# Designing a minibinder against beta-crystallin B3

The target is beta-crystallin B3 from perching birds (Passeriformes).

Target sequence: MTEQQSPPEQMATGEGAGERGGTYKVTLYELENFQGKRCELTEELPNITEKEMEKVGSIQVESGPWLGFERQAYAGEQFVLEKGDYPRWDSWSNSHSSDSLMSIRPIQIDSADHKIHLFENAGYTGRKMEIVDDDVPSLWAHGFQDRVASVKALNGTWVGYEYPGYRGRQHVFEKGEYRHWNEWDANQPLIQSVRRVRDQQWHQRGSFENS

Starting minibinder: PPRRTFNIKVNGKLTEDEIEGIKIFLEMLEKGEVAKGSTVLIRIGDKEEMIIFTPENREEIKEKLREILKKYQ

Folding the sequences together gives this model.
């Protein structure tokens, strides 16, 4: 991202080459502090071994955002990688439970508008919380203490966290419907804070029309 | 639909939530609502299987899930 971007015109339908080829770049390093063997990516990588890399010790995100995964094939703990430098595994692992990152893909945010519905029970039932263009550092403050078991991300891309204050394991919600918590690779229906995934392209536009 | 990673975990007797999740996933498989290339993780106790969904293995995955429902509730 060098200058102003106009992502709304290109957000619809999947994506144009310009959005991916011109807007996503990440460099993976085998060792901490950007040392050792390196690999530059502009598209998804389902297994780092395809680039002859055995591990990832640090990451530089030139343009993103990207979603990293503990295991190959986009499985396991999720790591949100926004533009910036990540000199050690604990800078991207919010839970600090694993130092493994084996797959990575771009996060293609569909809209500058962000709307999400959280539901207490699977199948979009029980108590419902609607969040519009905002971040919620504590679902407890809104009476959502027990569980989130289904989700409708109406637009934008969101990150849910196990604990208040954006702590613990991360689960990304892209535009779409998640009828049960097993659809976001979770072992339990636990989310206590939610925020929007940051994308510099959208932040440079200023105000947007909402629906 | 976008590719997703589905996590089916079984530790002894299934809870009502787990049964509901398996039934929902079976319904999605039947209706063609699971994207090709999605990752399906099935963990039974200490054993885990990772399956990359394709239309060709849909019935195999459905059968595995039905067996889990029969055996564990």

Every structure and binding outcome here is predicted by computation, and none is measured.

## Step 1: glycine 21 to histidine

Gly21, in the binder's first helix, makes a backbone hydrogen bond to the target's Asn182. With histidine there, the design is a far poorer predicted binder, so the starting sequence remains the working design. No reliable bound structure emerges, perhaps because the ring has no room.

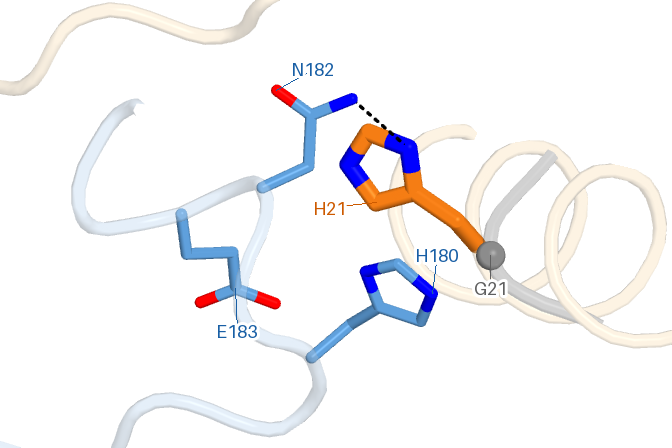
Glycine 21 to histidine near the target's His180, Asn182 and Glu183, with old side chains gray, new ones orange and target residues blue. Here and below, any dashes link polar atoms that lie close in one sampled model; the text follows the consensus of the predictions, so the two can differ.

## Step 2: isoleucine 24 to tryptophan

On the same helix, Ile24 rests against the target's Arg179 and His180. Tryptophan leaves predicted binding about the same and is not kept. It preserves those contacts and also reaches the target's Ala122 and Gly123, so extra bulk seems tolerated but unrewarded.

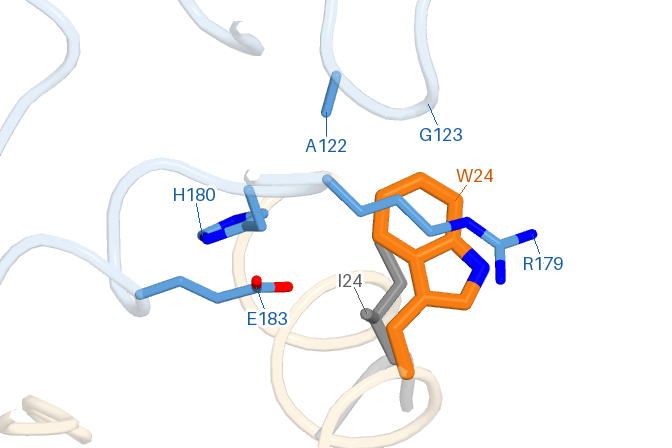
Isoleucine 24 to tryptophan, with the target's Ala122, Gly123, Arg179 and His180.

## Step 3: proline 2 to glutamine, phenylalanine 25 to leucine

Neither Pro2, in the binder's opening loop, nor Phe25, in its helix, touches the target consistently. The pair gives a better predicted binder and becomes the working design. Gln2 hydrogen-bonds to the backbone of the target's Lys175, which proline cannot do with its side chain, while Leu25 makes no steady contact. The new bond may help, but neither substitution is tested alone.

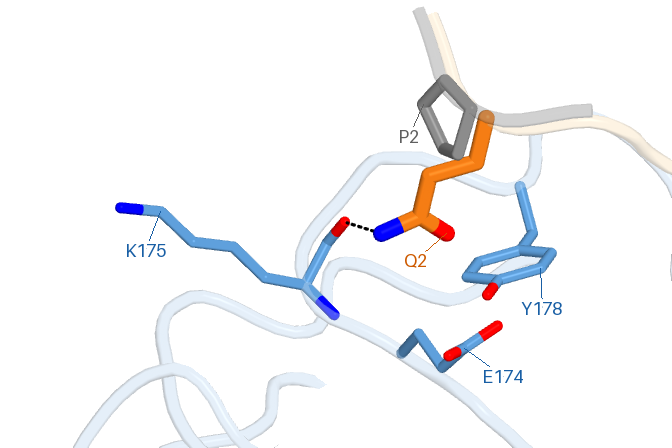
Proline 2 to glutamine, with the target's Glu174, Lys175 and Tyr178.

## Step 4: threonine 39 to methionine

Thr39, on the binder's second strand, hydrogen-bonds to the backbone of the target's Ala73. The methionine variant is a poorer predicted binder and is dropped. Met39 lies against the target's Ala75, but this nonpolar contact apparently cannot replace the lost bond.

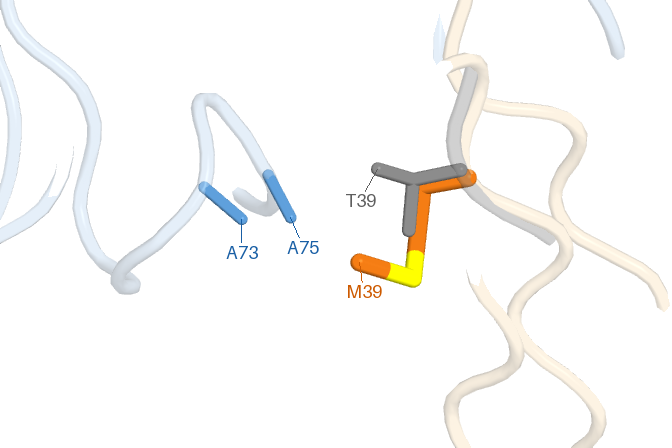
Threonine 39 to methionine, with the target's Ala73 and Ala75.

## Step 5: aspartate 17 to asparagine, glutamate 20 to lysine

In the binder's helix, Asp17 forms a salt bridge with the target's Arg147 and contacts His180 and Trp181. Glu20 only grazes the target's Ala122 and His180. Together, the substitutions make a far poorer predicted binder and are discarded. Asn17 keeps its other contacts but loses the salt bridge, and Lys20 settles against Ala122. Removing negative charge near Arg147 is a plausible cause, though either substitution could contribute.

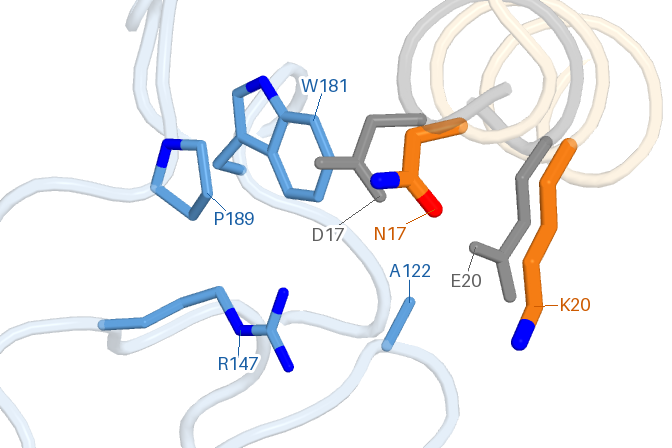
Aspartate 17 to asparagine and glutamate 20 to lysine, with the target's Ala122, Arg147 and Trp181.

## Step 6: asparagine 7 to histidine, isoleucine 24 to proline

Asn7, on the binder's first strand, hydrogen-bonds to the target's Asn182, Ala186 and Asn187, while Ile24 leans on the target's Arg179 and His180. The result is a far poorer predicted binder, and neither substitution stays. His7 retains much of the hydrogen bonding, but Pro24 loses His180, and the binder's Gln2, Glu27 and Met28 lose contacts too. Proline may distort the helix, although histidine cannot be ruled out.

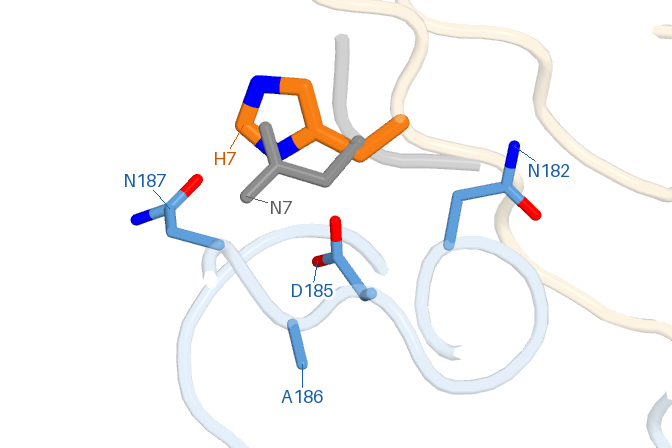
Asparagine 7 to histidine, with the target's Asn182, Asp185, Ala186 and Asn187.

## Step 7: glycine 21 to valine

The backbone of the binder's Gly21 now hydrogen-bonds to the target's His180 and Asn182. Valine yields a far poorer predicted binder, so glycine stays. Val21 presses on those residues without the hydrogen bonds, and the binder's Arg3, Thr5 and Phe6 lose packing contacts. The added bulk probably shifts the binder out of place.

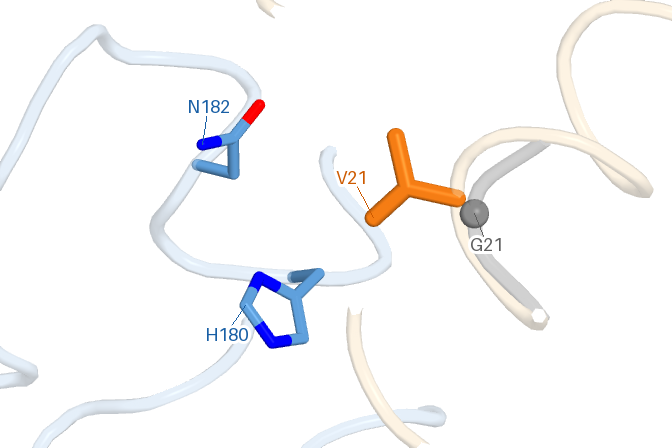
Glycine 21 to valine by the target's His180 and Asn182, with the old binder laid onto the new pose.

## Step 8: isoleucine 8 to threonine

Ile8, on the binder's first strand, just brushes the target's Asn182. This variant is a far poorer predicted binder and is set aside. Thr8 has no steady target contact, and the binder's Gln2 loses its bond to the target's Lys175. These changes hardly explain so large a drop; isoleucine may support the binder's own fold.

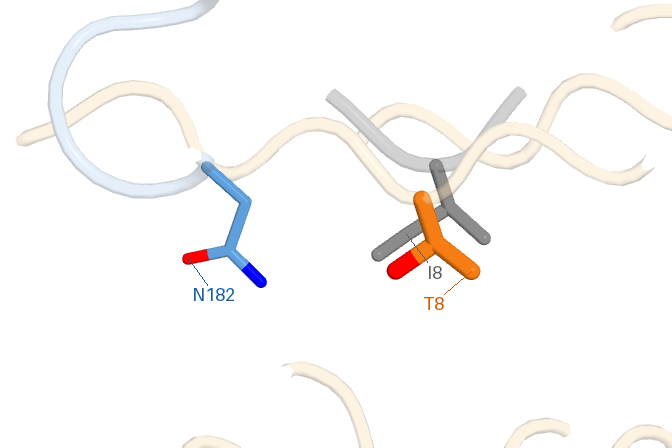
Isoleucine 8 to threonine, with the target's Asn182.

## Step 9: methionine 28 to lysine

Met28, in the binder's helix, lies against the target's Glu183. Lysine makes a better predicted binder and joins the working design. Its long chain preserves the packing while its positive tip adds a salt bridge to Glu183. That likely outweighs the hydrogen bonds the binder's Asn7 loses to the target's Ala186 and Asn187.

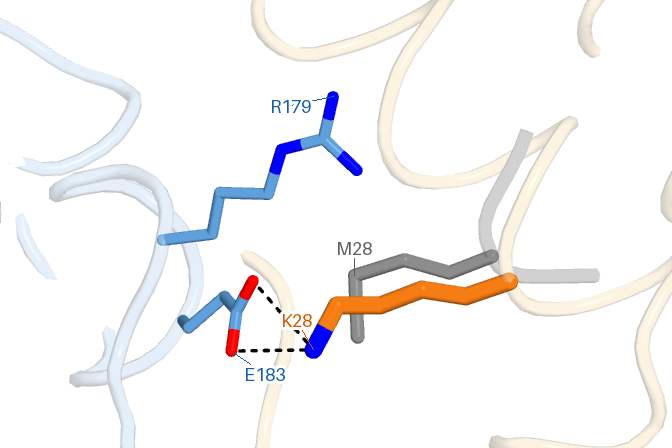
Methionine 28 to lysine, with the target's Arg179 and Glu183.

## Step 10: lysine 9 to arginine

Lys9, on the binder's first strand, touches the target's Asn187. With arginine, the design is neither a better nor a poorer predicted binder to any clear degree, and lysine stays. Arg9 makes the same contact, as might be expected of another long, positive side chain.

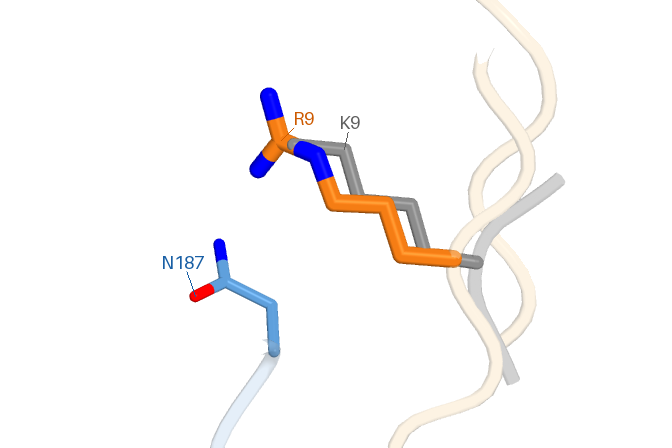
Lysine 9 to arginine, with the target's Asn187.

## Step 11: isoleucine 24 to valine

The binder's Ile24 still spans the target's Arg179 and His180. Shortening it to valine produces a poorer predicted binder, which is not kept. Val24 touches Arg179 but misses His180. Since tryptophan was tolerated, the position seems to need enough reach to cover both.

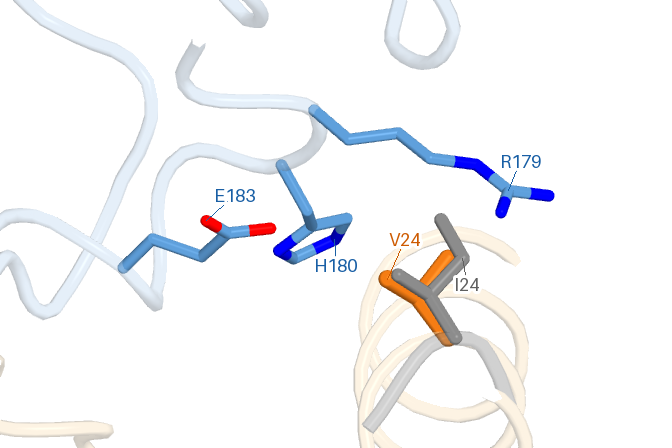
Isoleucine 24 to valine, with the target's Arg179, His180 and Glu183.

## Step 12: glutamate 27 to lysine, glutamate 48 to alanine

Glu27, in the binder's helix, forms a salt bridge with the target's Arg179, and Glu48, on the binder's third strand, forms one with the target's Arg71. The combination is a poorer predicted binder and is dropped. Neither new residue holds a steady contact. The lost charge pairs probably account for this, though their shares cannot be separated.

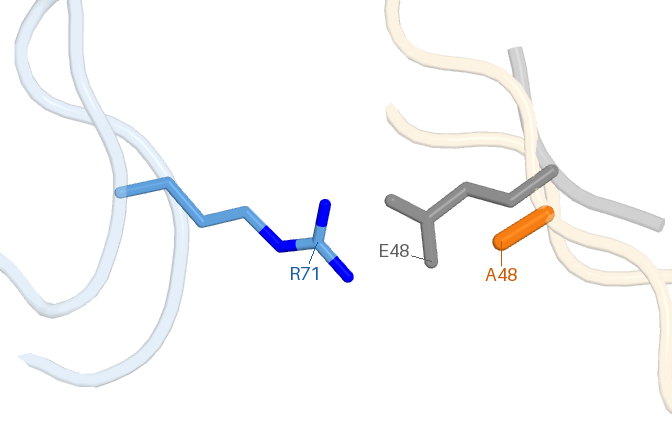
Glutamate 48 to alanine, with the target's Arg71.

## Step 13: glutamate 18 to arginine

Glu18, in the binder's helix, makes only glancing contact with the target's Trp181. Arginine gives a better predicted binder and is carried forward. Arg18 lies against Trp181 and hydrogen-bonds to the backbone of the target's Asn187, and the binder's Asn7 and Asp17 also gain hydrogen bonds. Arginine's length and flat, hydrogen-donating tip seem to suit both the aromatic ring and the backbone nearby.

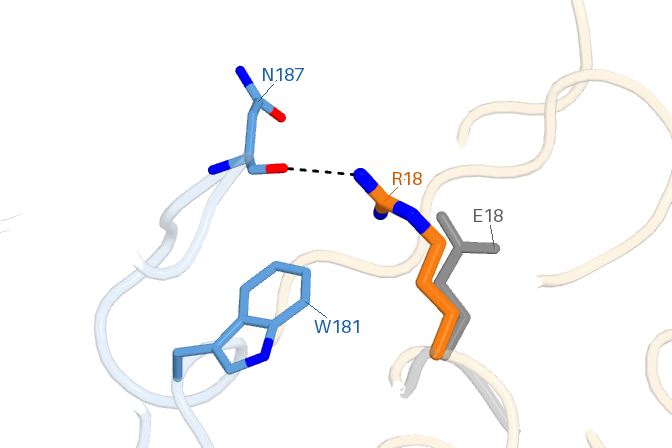
Glutamate 18 to arginine, with the target's Trp181 and Asn187.

## Step 14: glycine 21 to leucine

The binder's Gly21 retains its backbone bonds to the target's His180 and Asn182. Leucine makes the design a far poorer predicted binder and is rejected. Leu21 sits against Asn182 without those bonds, and the binder's Thr5 and Asn7 lose their backbone pairing with the target. Like histidine and valine, it appears too big for the space.

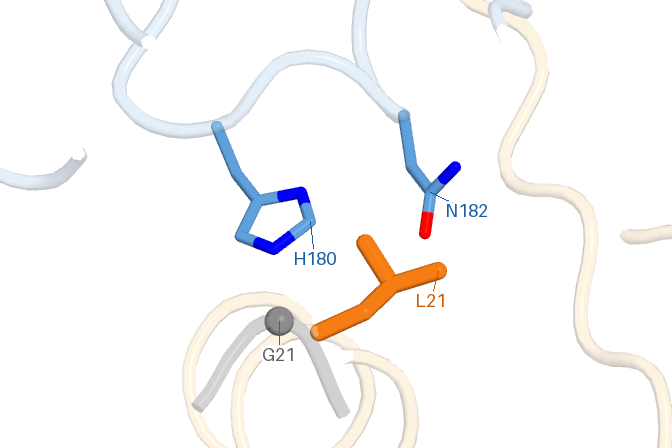
Glycine 21 to leucine, with the target's His180 and Asn182.

## Step 15: arginine 4 to serine

Arg4, on the binder's first strand, hydrogen-bonds to the backbone of the target's Glu177, rests on Tyr178 and forms a salt bridge with Glu183. The serine version is a poorer predicted binder, so arginine remains. Short and uncharged, Ser4 scarcely reaches Glu183. The binder's Gln2 takes over contacts with Glu177 and Tyr178 but gives up its earlier hydrogen bonds, and apparently cannot compensate.

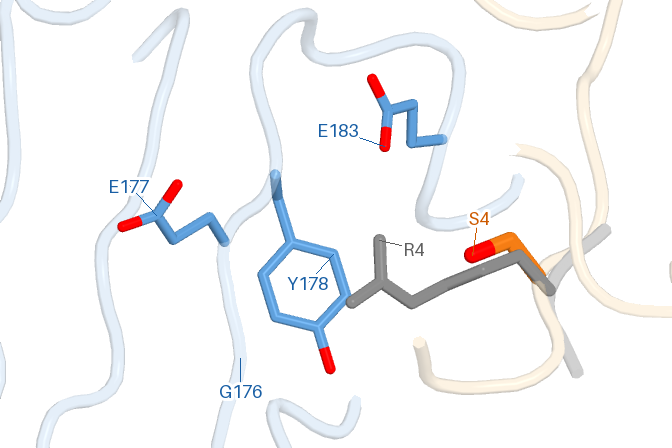
Arginine 4 to serine, with the target's Glu177, Tyr178 and Glu183.

## Step 16: lysine 9 to arginine, glutamate 20 to leucine

The binder's Lys9 now only skims the target's Asn187, as Glu20 does the target's Ala122 and His180. Predicted binding is essentially unchanged, and the working design stands. Arg9 gains a hydrogen bond to Asn187, while Leu20 remains marginal. Both positions seem peripheral.

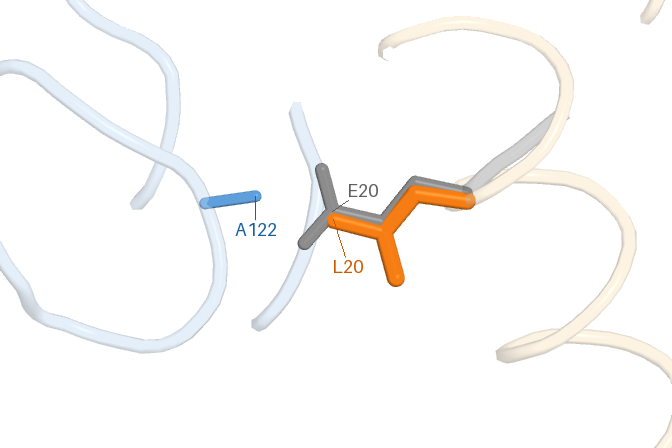
Glutamate 20 to leucine, with the target's Ala122.

## The final design

The best design comes from step 13 and is a far better predicted binder than the start, with a confidently modelled interface. It carries proline 2 to glutamine, glutamate 18 to arginine, phenylalanine 25 to leucine and methionine 28 to lysine.

Final sequence: PQRRTFNIKVNGKLTEDRIEGIKILLEKLEKGEVAKGSTVLIRIGDKEEMIIFTPENREEIKEKLREILKKYQ

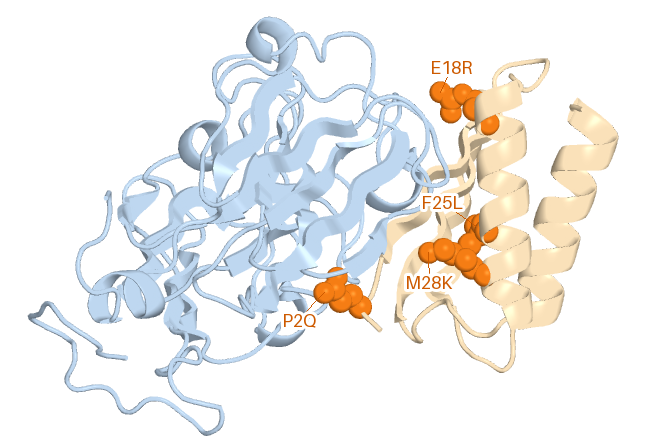
The final complex, with the target pale blue, the binder pale orange and side chains that differ from the start as orange spheres.

## What this target wants

The predictions favor a binder that grips the target from Glu174 to Asn187 with a strand and a helix. On the strand, Thr5 and Asn7 pair their backbones with the target's Asp185 and Asn182, and position 4 favors a long, positive side chain reaching the target's Glu183. Gln2 adds hydrogen bonds nearby, though its benefit is seen only alongside Leu25.

On the helix, the predictions favor glycine at 21, arginine at 18 against the target's Trp181, lysine at 28 beside its Glu183, and a hydrophobic residue at 24 large enough to cover its Arg179 and His180. Acids at binder positions 17, 27 and 48 meet the target's Arg147, Arg179 and Arg71, and look worth keeping, though each is changed only as part of a pair.

The predictions argue against bulk at binder position 21, threonine at 8, methionine at 39 and probably proline within the helix. Positions 9 and 20 appear more forgiving.